The starting design is an 81-residue minibinder that lays its second helix against a helical face of a bacterial ABM domain-containing protein.

Target sequence: MTTLFVRHEVSDYTSWRKIYDAFHQVQKANGVTAEAVYRATDNPNDITVTHEFATLEAAQAFSKLEELKAAMSKGGVLGTPTVWFANKT

Starting binder: GKVEFEVKAKNAKEMIEKAKEEREKYKDNPSAFKQISALISLIKIFQDDEKANFTLTDKESGKTFIAEVNFSKGVLRFREV

Computed backbone of the complex, before any changes:
């Protein structure tokens, strides 16, 4: 079981969350089995998202989707996201 | 045969409704059903653009679908490659 972590700042949380929520069926279609959204305690616009996948290959493929990149732009993501993968134990 | 449809709609709301009707024709085709569901989400997100194109790949089957959406003309085309 592999978790994809994506950390980025957003310009407006409410606007970003609307786009994030609208992306749900694309997540499901690409093998996301669980997700969570975290807001940093010292900056509530510093967002970390987790997406769980059955395999590293699925997580890597999802992270490269052009639709994800486009949706992040629509959602007001600032700068380049930090992305990494870890296995859940 | 490969999956293919075209819908014409007055607006994004009607386009979504018609895409859902087309999806029901493929209820026994999990790959198509899933990717049309993803398309509907993408239409909701991008509906204020003039047009949008998506390449949707179903990981389990390896099937690829192309969606071409012209919101200003109200035309959606969806096809399996």

Every complex described here is a computed model, and every outcome is a prediction rather than a measurement.

Along that helix, binder K34, A38 and L42 rest against a patch formed by target A29, V26 and E67, while binder S41 hydrogen-bonds to the backbone of target A22. Binder I45 and F46 meet target I19, A22, F23, A70 and K74, and binder D49, in a loop, forms a salt bridge with that lysine. Each mutant is made from and compared with the template, meaning the best design so far. Edits are always to the binder.

Problem 1. K34 lies against target A29, while I43, also in helix 2, has no steady partner on the target. What do K34R and I43L do together?

Solution. They bring a large predicted loss, and the mutant cannot be placed confidently on the target. Both edits are chemically conservative, and their effects cannot be separated.

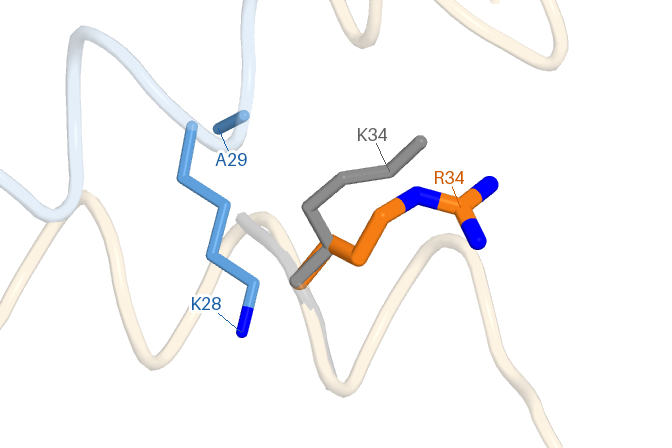
K34R is overlaid near target K28 and A29, with the old side chain gray, the new one orange and target residues blue. Only one of the repeated predictions is pictured each time, with dashes for its possible hydrogen bonds; the description keeps to bonds found in a majority of the models.

Problem 2. L42, in helix 2, touches target V26 and E67. How does L42R fare?

Solution. The predicted loss is large, with no reliable pose. Although arginine could pair with the glutamate, its charge probably suits the nonpolar valine poorly.

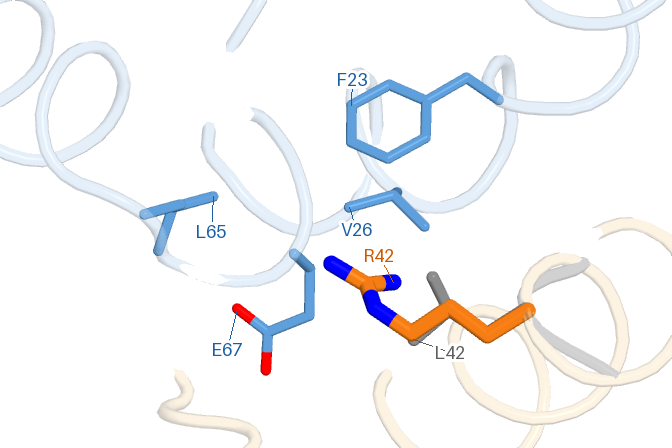
L42R is overlaid among target F23, V26, L65 and E67.

Problem 3. T55, in strand 2, grazes target E67, and loop residue K59 grazes target A61. What follows from T55N with K59M?

Solution. Predicted binding is about unchanged, and the template stays. The binder sits differently, with N55 making a backbone-to-backbone hydrogen bond to target N87 and touching T89, and M59 meeting target L56, Q60 and F85. One set of contacts seems to be traded for a comparable one.

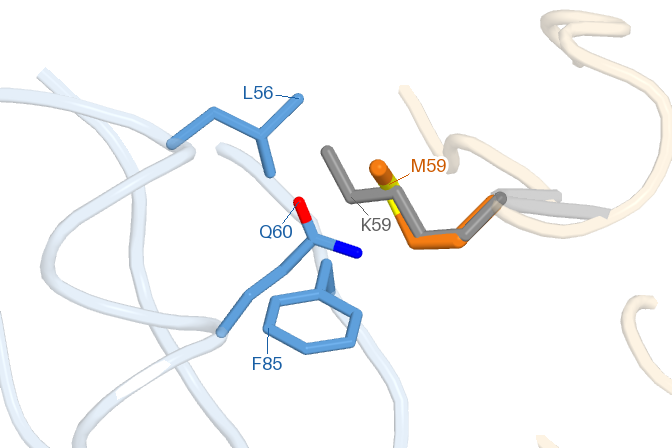
K59M is overlaid beside target L56, Q60 and F85.

Problem 4. The ring of F46, in helix 2, rests on target A70 and K74. What does F46P do?

Solution. It causes a large predicted loss and leaves the placement uncertain. Proline removes the ring and lacks the backbone NH used in helical hydrogen bonds, so both packing and helix shape may suffer.

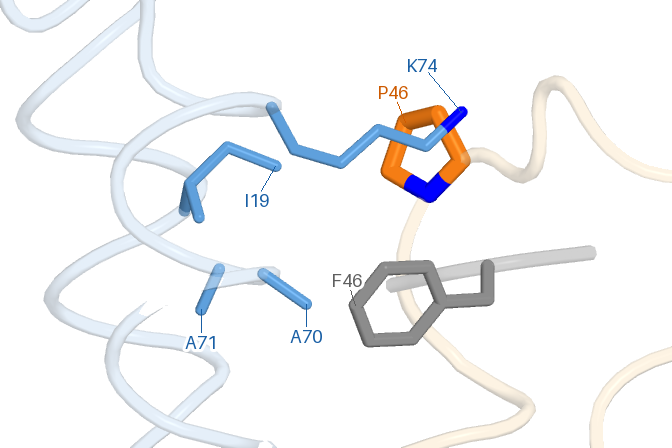
F46P is overlaid near target I19, A70, A71 and K74.

Problem 5. Q35, in helix 2, only brushes target A29, and V75, in strand 4, makes no lasting target contact. How does Q35Y with V75T compare?

Solution. This is a predicted loss, without a dependable pose. Tyrosine may be too large here, or threonine may unsettle the binder's fold, but neither is tested alone.

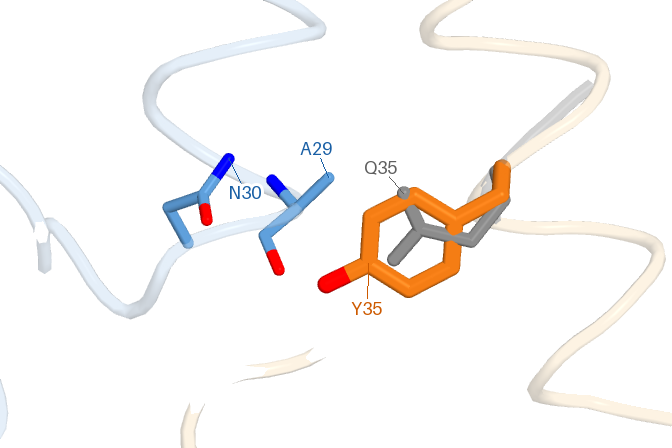
Q35Y is overlaid beside target A29 and N30.

Problem 6. K13 sits in helix 1 without any steady target contact. What comes of reversing its charge with K13E?

Solution. A large predicted gain makes this mutant the template. E13 has no steady target contact either, so the contacts do not explain the result. An effect on the binder's fold or overall charge is possible.

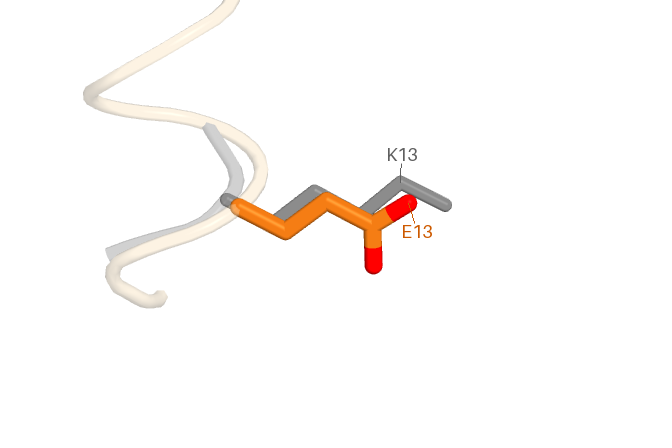
K13E is shown with no target residue near enough to draw.

Problem 7. S37, in helix 2, leans on target Q25. What is the effect of S37F?

Solution. The result is a large predicted loss. F37 still meets Q25 and finds no other partner, which suggests that a bulky nonpolar ring is a poor match for this polar spot.

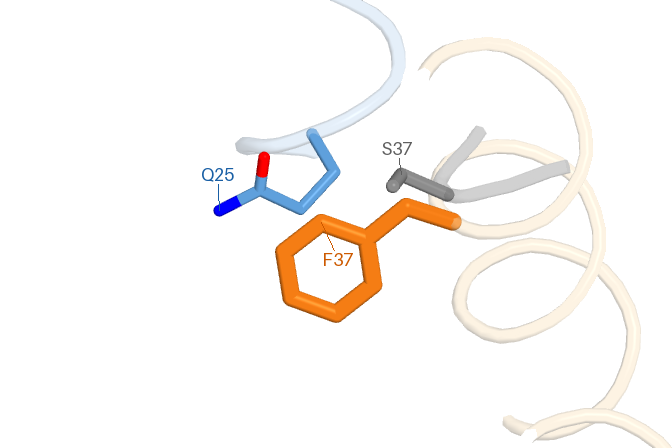
S37F is shown beside target Q25.

Problem 8. A38, in helix 2, sits against target V26, and K59 now skims target E57 and A58. What happens with A38F and K59R?

Solution. The pair gives a predicted loss. The binder shifts, placing F38 against target F5 and W84. R59 hydrogen-bonds to the target backbone at S63 and, through its own backbone, at V83, and lies against V83 and F85. The ring may not fit in alanine's space, though neither edit is isolated.

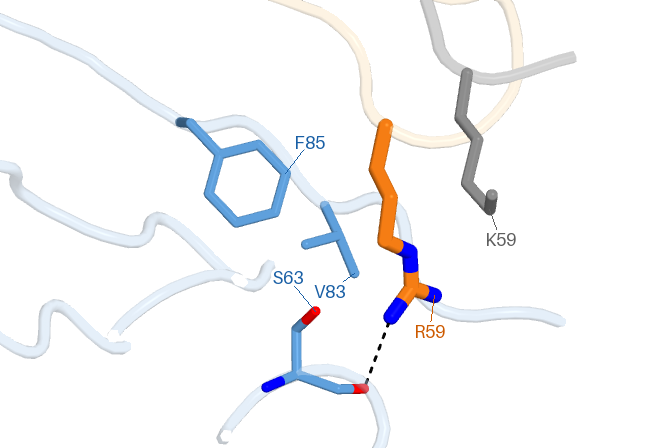
K59R is overlaid near target S63, V83 and F85.

Problem 9. I45, in helix 2, nestles among target I19, A22, F23 and K74. How does I45R fare?

Solution. A large predicted loss follows, and no clear pose emerges. The likely cause is a long, charged side chain entering a mostly hydrophobic site.

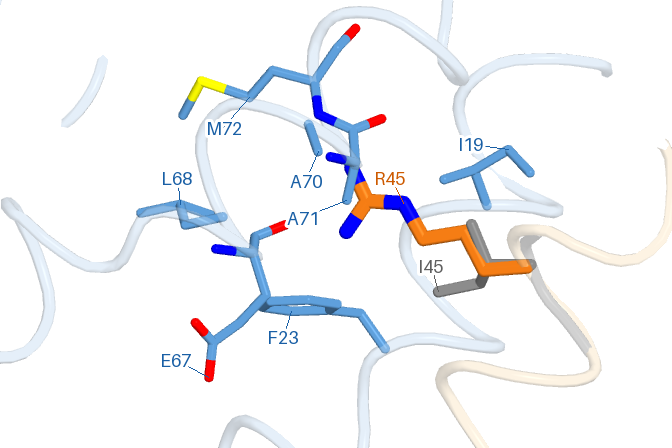
I45R is overlaid among target I19, F23, E67, L68, A70, A71 and M72.

Problem 10. The methyl group of A38 meets target V26. What does A38L do by itself?

Solution. It produces a large predicted loss, with no trustworthy placement. Leucine is nonpolar too, so size is the probable trouble, as it may be for phenylalanine. The helices seem to approach too closely here for a big side chain.

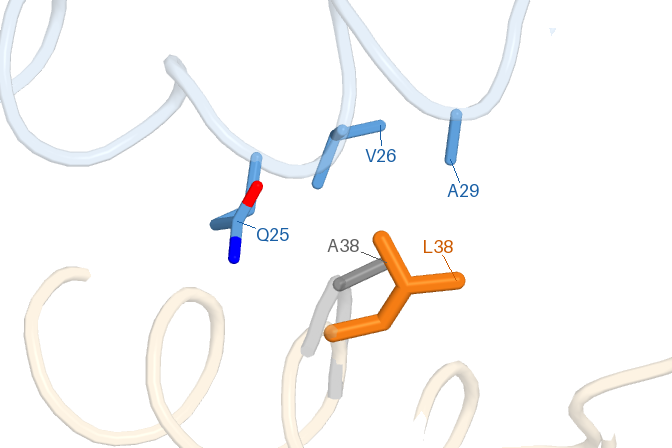
A38L is shown with target Q25, V26 and A29.

Problem 11. K59 lightly touches target E57 and A58, while N70, in strand 3, has no regular target contact. What do K59R and N70D do?

Solution. They yield a predicted gain, and both join K13E in the template. R59 settles against target A58, while D70 stays out of steady contact. Arginine's broad, charged tip may suit the surface near acidic E57, but N70D could also contribute.

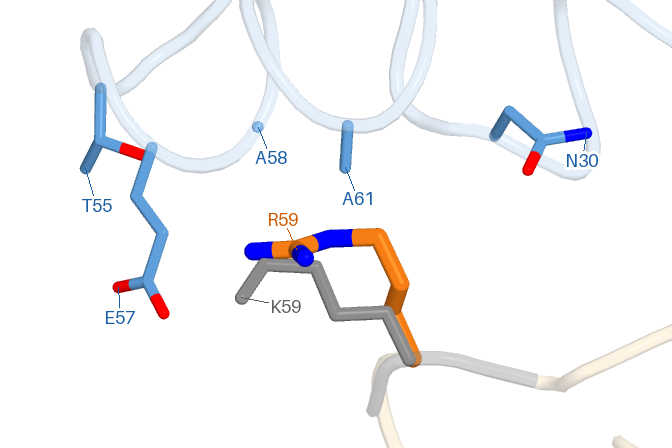
K59R is shown with target N30, T55, E57, A58 and A61.

Problem 12. K34, in helix 2, lies on target A29. What follows from K34F?

Solution. The mutant shows a large predicted loss and cannot be positioned reliably. Lysine's slim, flexible chain may fit where a wider group does not, which would also agree with the mutant carrying K34R.

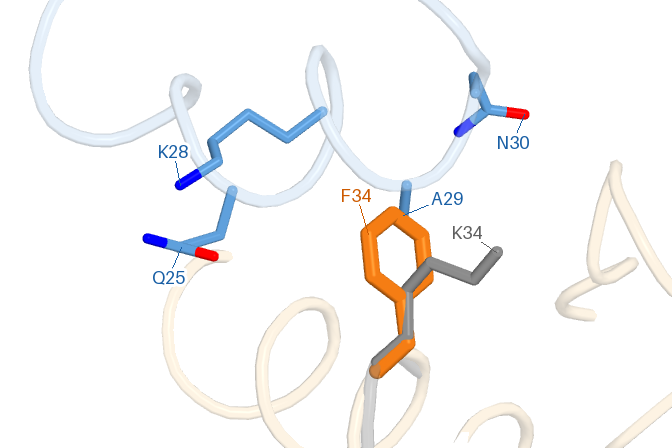
K34F is overlaid near target Q25, K28, A29 and N30.

Problem 13. F46 covers target A70 and K74. How does F46R compare?

Solution. The predicted loss is large, and the pose is unresolved. Arginine gives up the ring's packing and probably brings a positive charge close to that of K74.

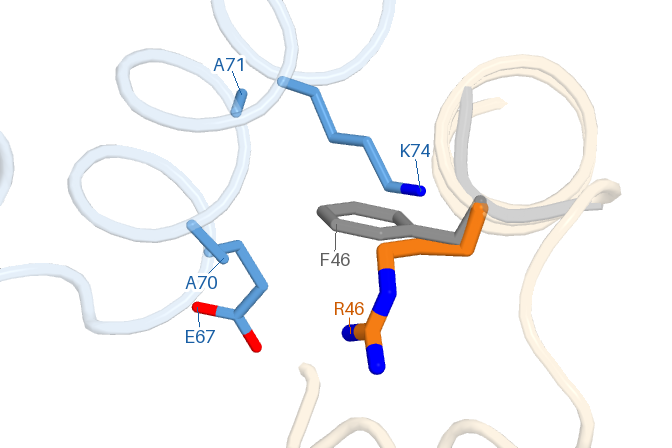
F46R is overlaid near target E67, A70, A71 and K74.

Problem 14. Q35 makes only glancing contact with target A29. What does Q35H do?

Solution. It brings a predicted gain and is carried into the template. H35 rests against A29, and elsewhere binder R59 picks up contact with target A61. A compact polar ring may cover the alanine better than glutamine while needing less room than tyrosine.

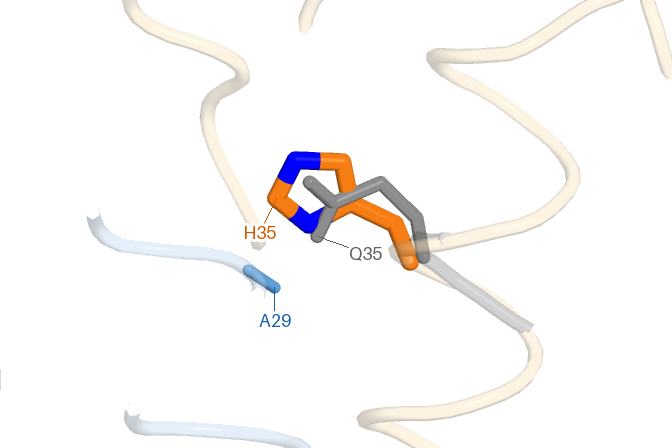
Q35H is shown beside target A29.

Problem 15. I45 contacts target I19, A22, F23 and K74. What is the effect of I45Y?

Solution. There is a large predicted loss, with no convincing pose. Like arginine, tyrosine is longer than isoleucine and has a polar tip, so the site appears to prefer a compact hydrophobic group.

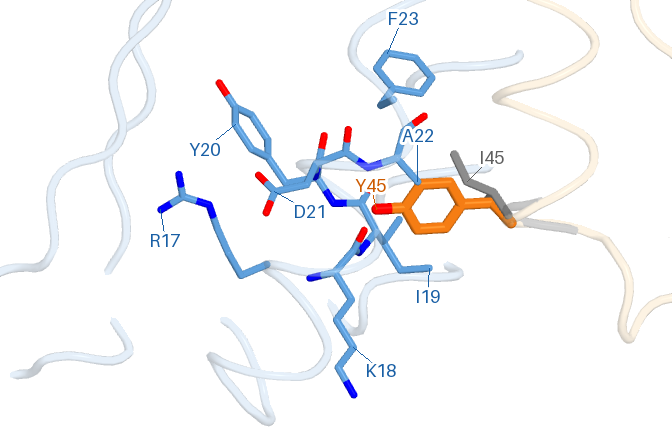
I45Y is overlaid near target R17, K18, I19, Y20, D21, A22 and F23.

Problem 16. F46 sits on target A70 and K74. R59 lies along target E57, A58 and A61, forming a salt bridge with E57. How does F46E with R59Y fare?

Solution. Together they cause a large predicted loss. In an altered pose, E46 pairs with target K88 rather than K74, and Y59 meets target L56 and F85. Losing the ring's packing, the E57 salt bridge or both could be responsible.

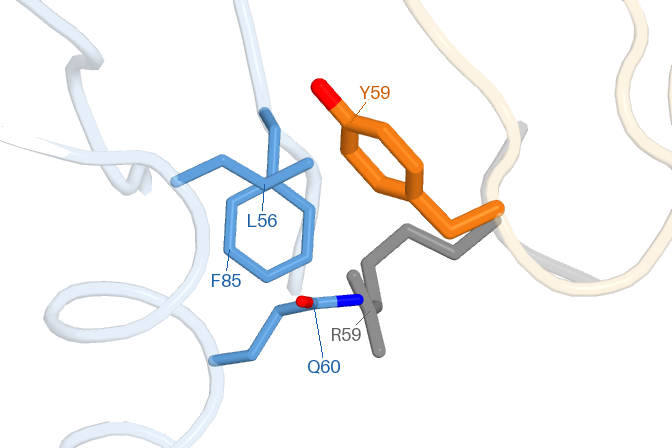
R59Y is overlaid beside target L56, Q60 and F85.

Problem 17. A38 touches target V26, and S41, a helical turn away, hydrogen-bonds to the backbone of target A22. What happens with A38R and S41L?

Solution. The outcome is a large predicted loss, without a settled pose. Leucine's side chain cannot make serine's hydrogen bond, and arginine probably crowds V26, but each edit's share is unknown.

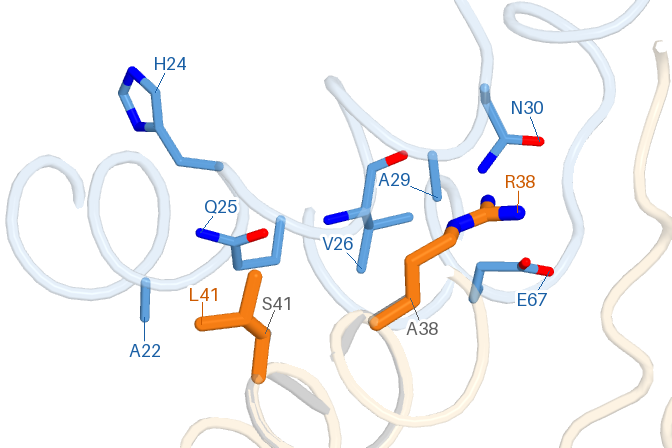
S41L and A38R are overlaid near target A22, H24, Q25, V26, A29, N30 and E67.

Problem 18. F46 presses against target A70 and K74. What does F46L do?

Solution. It leads to a large predicted loss. The binder changes pose, and L46 keeps no steady target contact. Hydrophobicity alone seems insufficient, and the ring's reach and flat face probably matter.

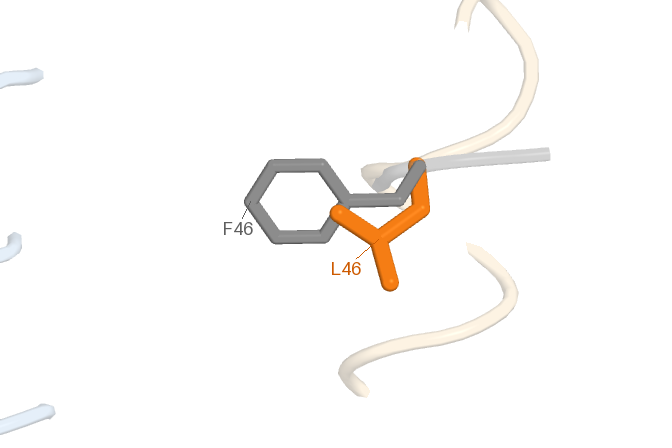
F46L is overlaid with no target residue near enough to draw.

The best design overall is the mutant from Problem 14, which carries K13E, Q35H, K59R and N70D and shows a large predicted gain over the start. Its confidently modeled interface keeps the original helix 2 contacts, with binder L42 also touching target F23 and binder F54, in strand 2, resting on target E67.

Final binder: GKVEFEVKAKNAEEMIEKAKEEREKYKDNPSAFKHISALISLIKIFQDDEKANFTLTDRESGKTFIAEVDFSKGVLRFREV

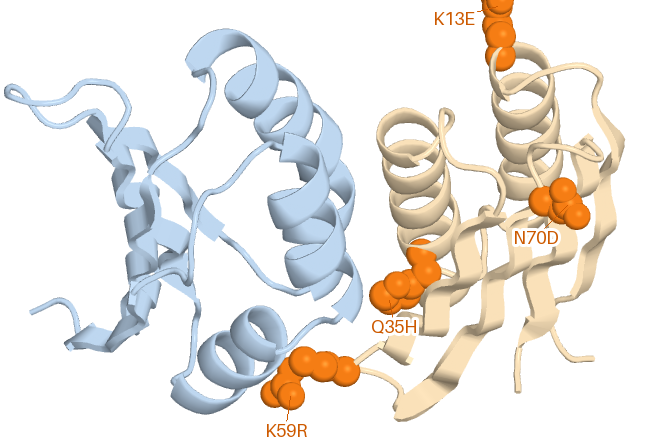
The final complex shows the target in pale blue and the binder in pale orange, with side chains that differ from the start as orange spheres.

For this target, the predictions favor a closely fitted helix with nonpolar L42 against target F23 and V26, compact hydrophobic I45 among target I19, A22 and F23, and aromatic F46 over target A70 and K74. They favor keeping binder S37 and A38 small and K34 slender. The hydrogen bond from binder S41 and the salt bridge from binder D49 persist, though neither is tested alone.

Around that core, the predictions favor binder H35 beside target A29, binder R59 near target E57 (adopted together with D70), and binder E13, for reasons the contacts do not reveal. They disfavor arginine in the hydrophobic center, bulk at binder positions 34, 37, 38 and 45, and removal of the ring at position 46.